# Editing a minibinder against a leucine-rich repeat protein from Jannaschia aquimarina

Target sequence: MATYRQMTNPIQRELEWARQLDQSEKLERERRISEERAPETGARTEALRRINEAQSSNAQRIDLSGLRIDRIPSEIADLKRVLTVDLSGTQVKDLAPIAGMKALRSLNLRDTPVADLTPLADLHDLELLSLDGTSVLDITDIKI

Starting binder: MKLLIQSRFGGLRVYFIFSAKSSSSSSSFSISLTVFIERLKDSKESDEENKKNIERVKKLFNNALKLYKEYLEKEKKKKQ

Predicted complex (target, then binder):
């Protein structure tokens, strides 16, 4: 009896978190549609600006969602205090730049073309991973 | 709590939750796997697309079971 109640409570919290991610994705899609420009030149500059700001402010979260980048800037690995990375709605495929972010607890890959999760194999503190709208079919590289 | 993995295929969203049963206890705890599947009201898929989505869900479920089995083997080694 008590065991079932405790498991239900954590599930409701995670489900609410997942619903908040879905709502954030809808808002980001609307913003992307309105930001028509030379995507990769402007988007990479903005991604670097956000990374630099996160580093100087010791941020725990880096939000690159909706930026039309196809590569994660390698500078993201310099963010030693970041626990949450949001790449949703980007065109990123290669997760190698985040493979060394051992403190990472939350990673949002919603609506990215990611298919290979091998860079996440050593992220042992990971608590939350969103794969909505990706091509991922193999999660066996993630270790619990 | 340990890890929640979620993914969506058309009108189906799946959650694989690896959670600690005694998260407040420091002496010992075990990991359990909970699988939850949610049907999303706003999606429409053809019958053929639904079949593909079901097969994708089955594949991810088997992957989650493999992860859980590997965890159980590690726990058996710690007990010897």

Every structure here, and every gain, loss or tie, is a computational estimate rather than a measurement.

## The first strand

The first design puts arginine in place of the binder's Leu4, which makes backbone hydrogen bonds with target Glu127 and Leu129 and rests against Leu128. Predicted affinity rises sharply over the starting binder, making this the baseline. Arg4 keeps those contacts, and binder Ile5 gains target Ile139. No new salt bridge appears, but positive charge may suit the target's nearby Glu14, Asp22 and Glu127.

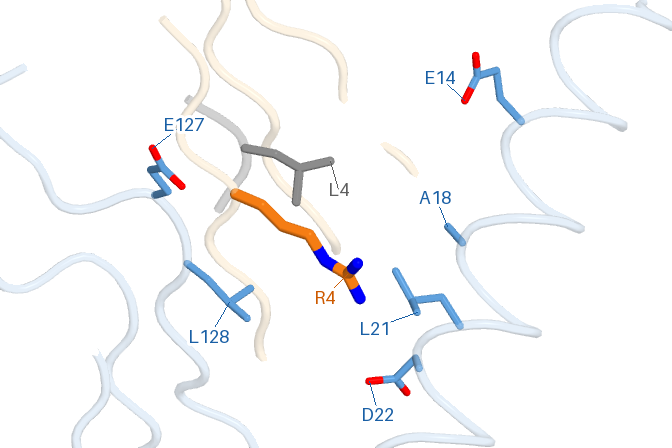
Arginine in place of Leu4 near target Glu127 and Leu128, with the old side chain gray, the new one orange and target residues blue. Only one of the repeated predictions is pictured each time, with dashes for its possible hydrogen bonds; the discussion ignores those that don't recur across predictions.

Next comes alanine in place of Leu3, which touches target Leu126, Glu127 and Ile144. Built from the baseline, this is predicted to be a much weaker binder. No reliable pose emerges; a methyl group probably offers too little hydrophobic surface here.

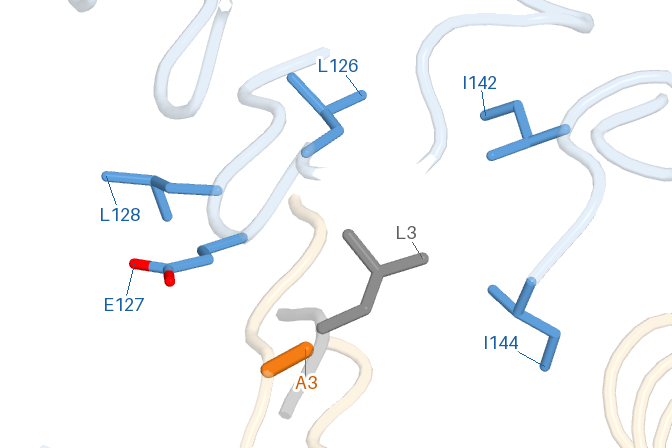
Alanine in place of Leu3, overlaid on the earlier pose near target Leu126, Glu127 and Ile144.

Gln6 pairs its backbone with target Leu129 and Leu131, touches Ser130 and hydrogen-bonds to Asp132. Should the binder carry isoleucine there, its affinity is expected to fall steeply. The pairing survives and extends to Asp132, but the Ser130 contact goes, as does binder Ser7's hydrogen bond to target Leu131. This polar spot likely needs glutamine's amide.

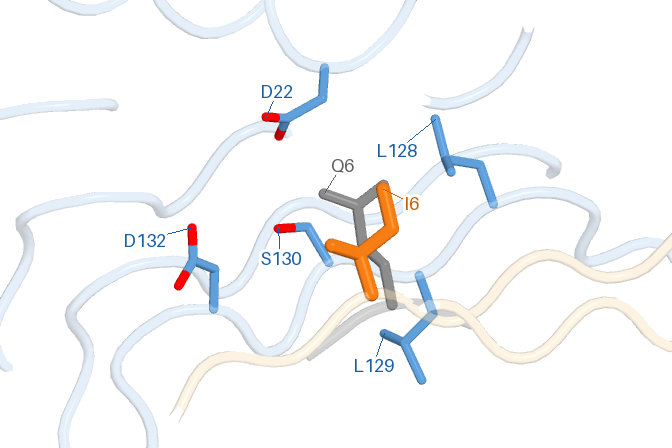
Isoleucine in place of Gln6, near target Ser130 and Asp132.

## The helix and the strand beside it

Then comes phenylalanine in place of Ala64, a helix residue that just grazes target Ile139. Predicted affinity worsens. The ring reaches Ile139, but binder Leu3 loses target Leu126, and Ile5 loses Leu129 and Leu131. The added bulk may push the first strand out of position.

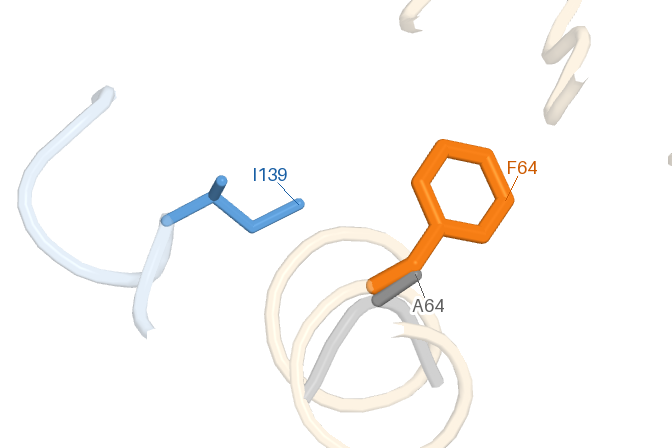
Phenylalanine in place of Ala64, beside target Ile139.

This design pairs histidine in place of Met1, which touches target Ile144, with methionine in place of Leu60, which touches Leu137 and Ile139. It outperforms the baseline in the predictions, so both edits carry forward. His1 hydrogen-bonds to the backbone of target Leu126, while Met60 keeps only Leu137. The new bond may secure the strand's tip, though neither edit is tested alone.

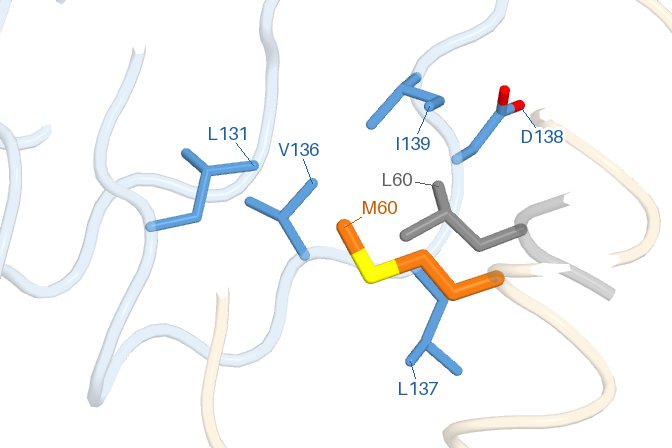
Methionine in place of Leu60, near target Leu137 and Ile139.

Ile5 nestles among target Leu129, Ile139 and Ile142. The binder bearing alanine there is modelled to engage far less tightly than the baseline. It has no dependable pose, which suggests that filling this hydrophobic pocket anchors the strand.

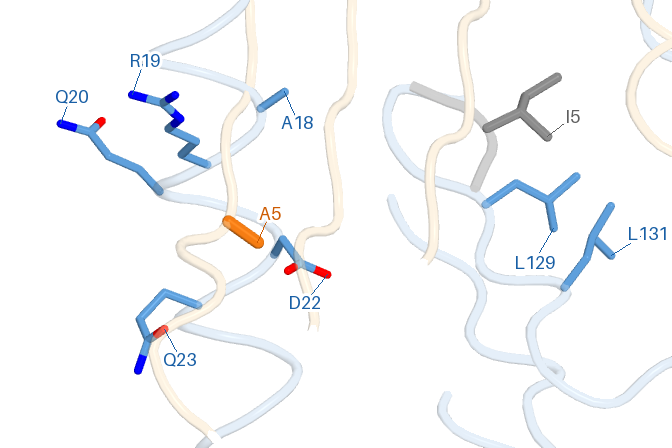
Alanine in place of Ile5, overlaid on the earlier pose near target Leu129 and Leu131.

## Across the sheet

On the second strand, leucine goes in place of Phe16, which has no consistent target contact. Computed affinity falls. Leu16 brushes target Ile139, and binder Met60 loses target Leu137. The aromatic ring may be supporting the helix from within the binder.

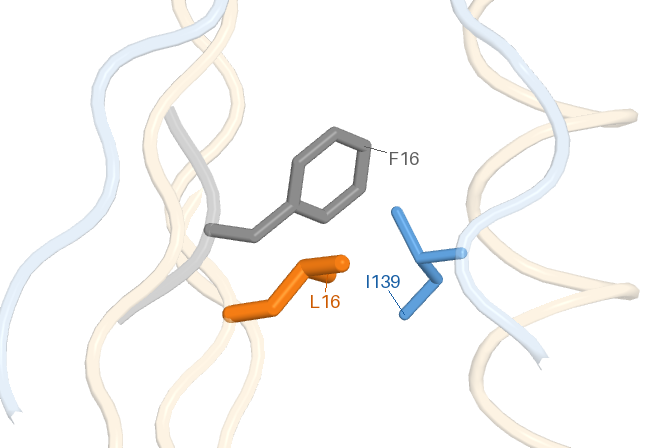
Leucine in place of Phe16, near target Ile139.

Isoleucine in place of Gln6 returns on the current baseline, where the glutamine hydrogen-bonds to target Glu25 and Asp132. The variant is predicted to be the weaker binder. Backbone pairing persists, but both of those bonds disappear, along with Ser7's bond to target Leu131. A hydrocarbon side chain apparently cannot satisfy these acidic partners.

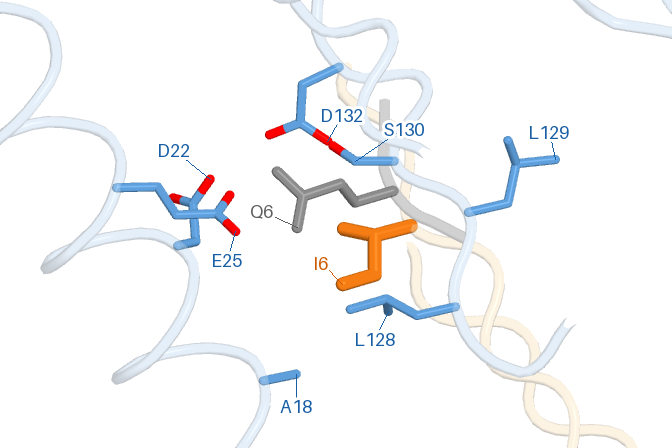
Isoleucine in place of Gln6, near target Glu25, Ser130 and Asp132.

The next design has glutamate in place of Lys2, which skims target Glu14, Trp17, Leu126 and Glu127, and proline in place of Lys41, a loop residue without lasting target contact. With both, expected affinity drops sharply. The complex has no trustworthy pose. Glu2 could repel the target's glutamates, or proline could distort the loop.

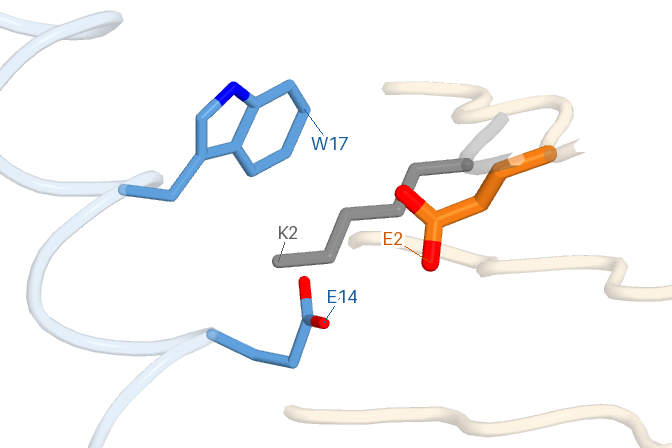
Glutamate in place of Lys2, near target Glu14 and Trp17.

Another design combines isoleucine in place of Gln6, the partner of target Glu25 and Asp132, with valine in place of Phe29, which grazes target Ala2 and Thr3. Predicted affinity worsens. Ile6 takes over target Leu128 from binder Arg4, which now forms a salt bridge with target Glu14, and Val29 makes no regular contact. Losing glutamine's hydrogen bonds probably explains the drop, given the earlier single edits.

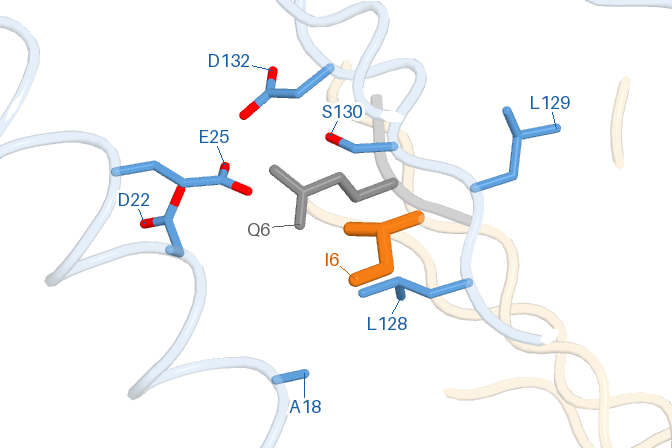
Isoleucine in place of Gln6, near target Glu25, Leu128 and Asp132.

On the third strand, threonine goes in place of Ser30, which lightly touches target Thr3. The design roughly matches the baseline in predicted affinity and is not kept. Thr30 has no stable contact, suggesting a peripheral position. Binder Tyr15 gains target Leu15 and Ala18, and binder Glu38 forms a salt bridge with target Arg19, without evident benefit.

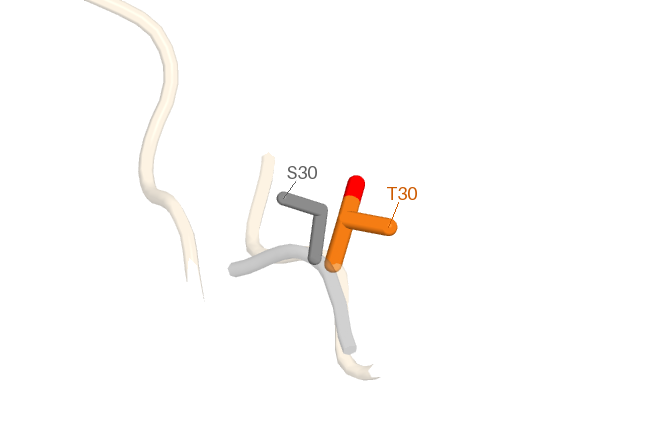
Threonine in place of Ser30, with the old binder overlaid on the new pose and no target residue close enough to draw.

Second-strand Ile17 leans against target Trp17. With valine there, the binder is predicted to engage about as tightly as the baseline, which stays unchanged. The shorter side chain loses the tryptophan, so that contact probably contributes little.

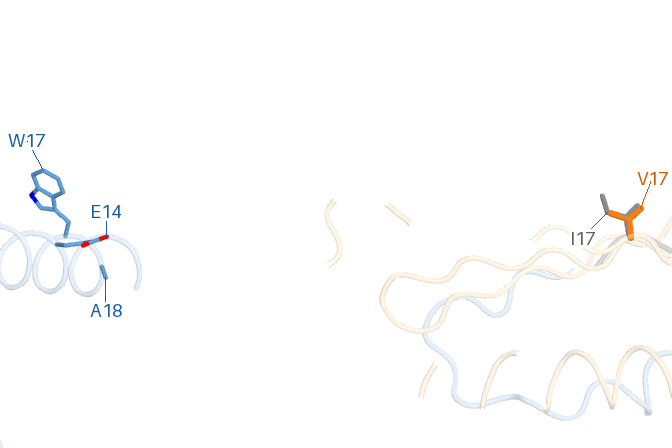
Valine in place of Ile17, near target Glu14, Trp17 and Ala18.

Now come glutamine in place of Arg13, leucine in place of Phe18 and serine in place of Phe29. Arg13 forms salt bridges with target Asp22 and Asp132, though it also lies near Arg29 and Arg110; Phe18 covers target Ile144, and Phe29 skims Ala2 and Thr3. Computed affinity falls a long way. Gln13 retains only a hydrogen bond to Asp132, Leu18 scarcely reaches Ile144, and Ser29 has no persistent contact. Lost charge pairing and reduced hydrophobic cover are both plausible causes.

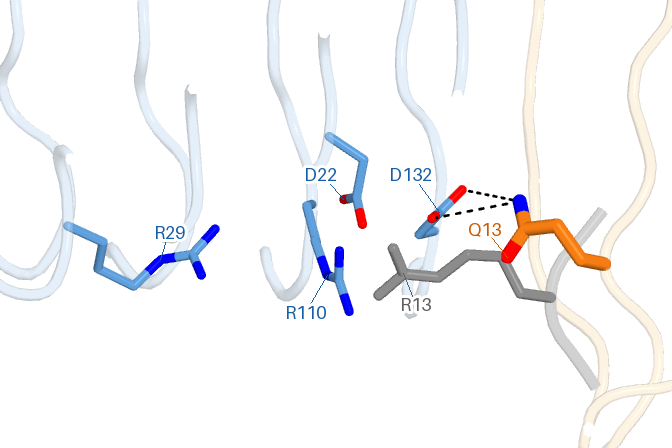
Glutamine in place of Arg13, among target Asp22, Arg29, Arg110 and Asp132.

## Around the target's C-terminal tail

Leucine in place of Tyr68 edits a helix position with no regular target contact. This variant is predicted to be the stronger binder and becomes the baseline. Leu68 makes no such contact either, although binder Ile31 now meets target Ile144. The contacts do not clearly explain the gain; packing inside the binder may have changed.

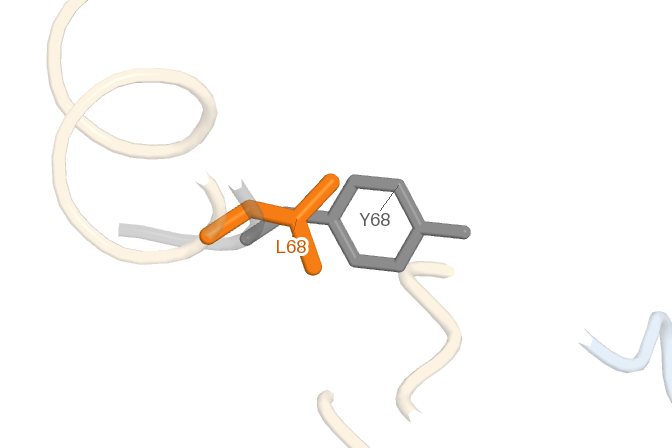
Leucine in place of Tyr68, with no target residue close enough to draw.

The following design has arginine in place of loop residue Ser28, plus valine in place of Glu70 and glutamine in place of Lys74 on the helix. Of the old residues, only Glu70 reaches the target, grazing Thr140. With these edits, affinity is expected to fall. Val70 loses that contact, Arg28 makes none, Gln74 brushes target Lys143, and binder Leu67 gains target Ile144. These small changes leave the drop unexplained.

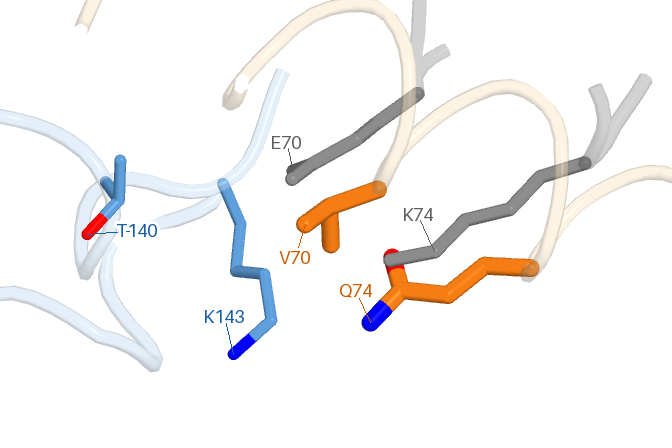
Valine in place of Glu70 and glutamine in place of Lys74, near target Thr140 and Lys143.

Glutamate in place of Lys2, which skims target Trp17, Leu126 and Glu127, now accompanies serine in place of Asn63, which hydrogen-bonds to the backbone of target Leu137 and touches Asp138 and Thr140. Predicted affinity worsens. The pose shifts: Ser63 bonds to Asp138 and the Ile139 backbone, while binder His1 loses its bonds to target His124 and Leu126. Repulsion between Glu2 and Glu127 could unsettle the strand's tip, but serine may share responsibility.

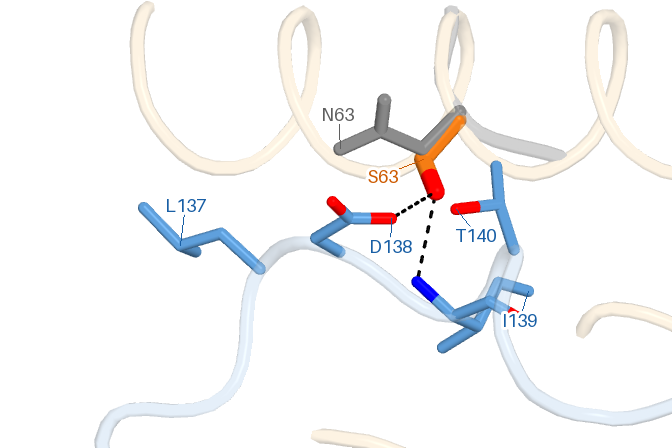
Serine in place of Asn63 near target Leu137, Asp138, Ile139 and Thr140, with the old binder overlaid on the new pose.

Then come valine in place of Leu3, glutamate in place of Ser24 and alanine in place of Ile31. Leu3 touches target Leu126 and Glu127, Ile31 touches Ile144, and loop residue Ser24 has no lasting contact. The design outperforms the baseline in predicted affinity, and all its edits stay. Val3 now meets Ile144, as does binder Leu67, and binder Phe18 gains target Ile139; Glu24 and Ala31 make no consistent contact. The smaller side chains may let the target's tail settle better, but no edit can be credited individually.

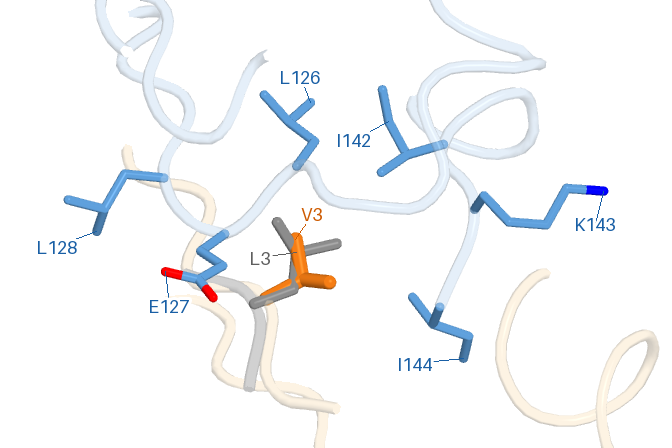
Valine in place of Leu3, near target Leu126, Glu127 and Ile144.

## What this target wants

That last design is the best overall, predicted to bind far more strongly than the start. It carries His1, Val3, Arg4, Glu24, Ala31, Met60 and Leu68.

Final binder: HKVRIQSRFGGLRVYFIFSAKSSESSSSFSASLTVFIERLKDSKESDEENKKNIERVKKMFNNALKLLKEYLEKEKKKKQ

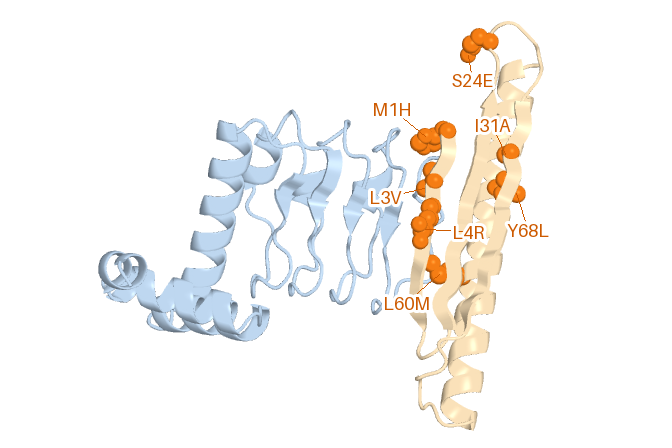
The final complex, with the target pale blue, the binder pale orange and side chains that differ from the start as orange spheres.

The predictions favor a first strand that pairs its backbone with target Glu127, Leu129 and Leu131. Along that binder strand, they favor arginine over leucine at 4, a hydrogen-bonding glutamine at 6, and hydrophobic side chains larger than alanine at 3 and 5, with Ile5 reaching target Leu129, Ile139 and Ile142.

In the best model, binder Phe9 and Met60 cover target Leu137, while Phe18, Leu67 and Tyr71 surround target Ile144. Binder His1 bonds to the target backbone, as does Asn63, and Arg13 pairs with target Asp132, though the evidence for these comes from combined edits. Away from direct contact, the binder does better with phenylalanine than leucine at 16, and with leucine than tyrosine at 68.

The predictions argue against alanine at binder positions 3 or 5, isoleucine at 6, a bulky ring at 64 and, less certainly, glutamate at 2. Conservative edits at 17 and 30 make little difference.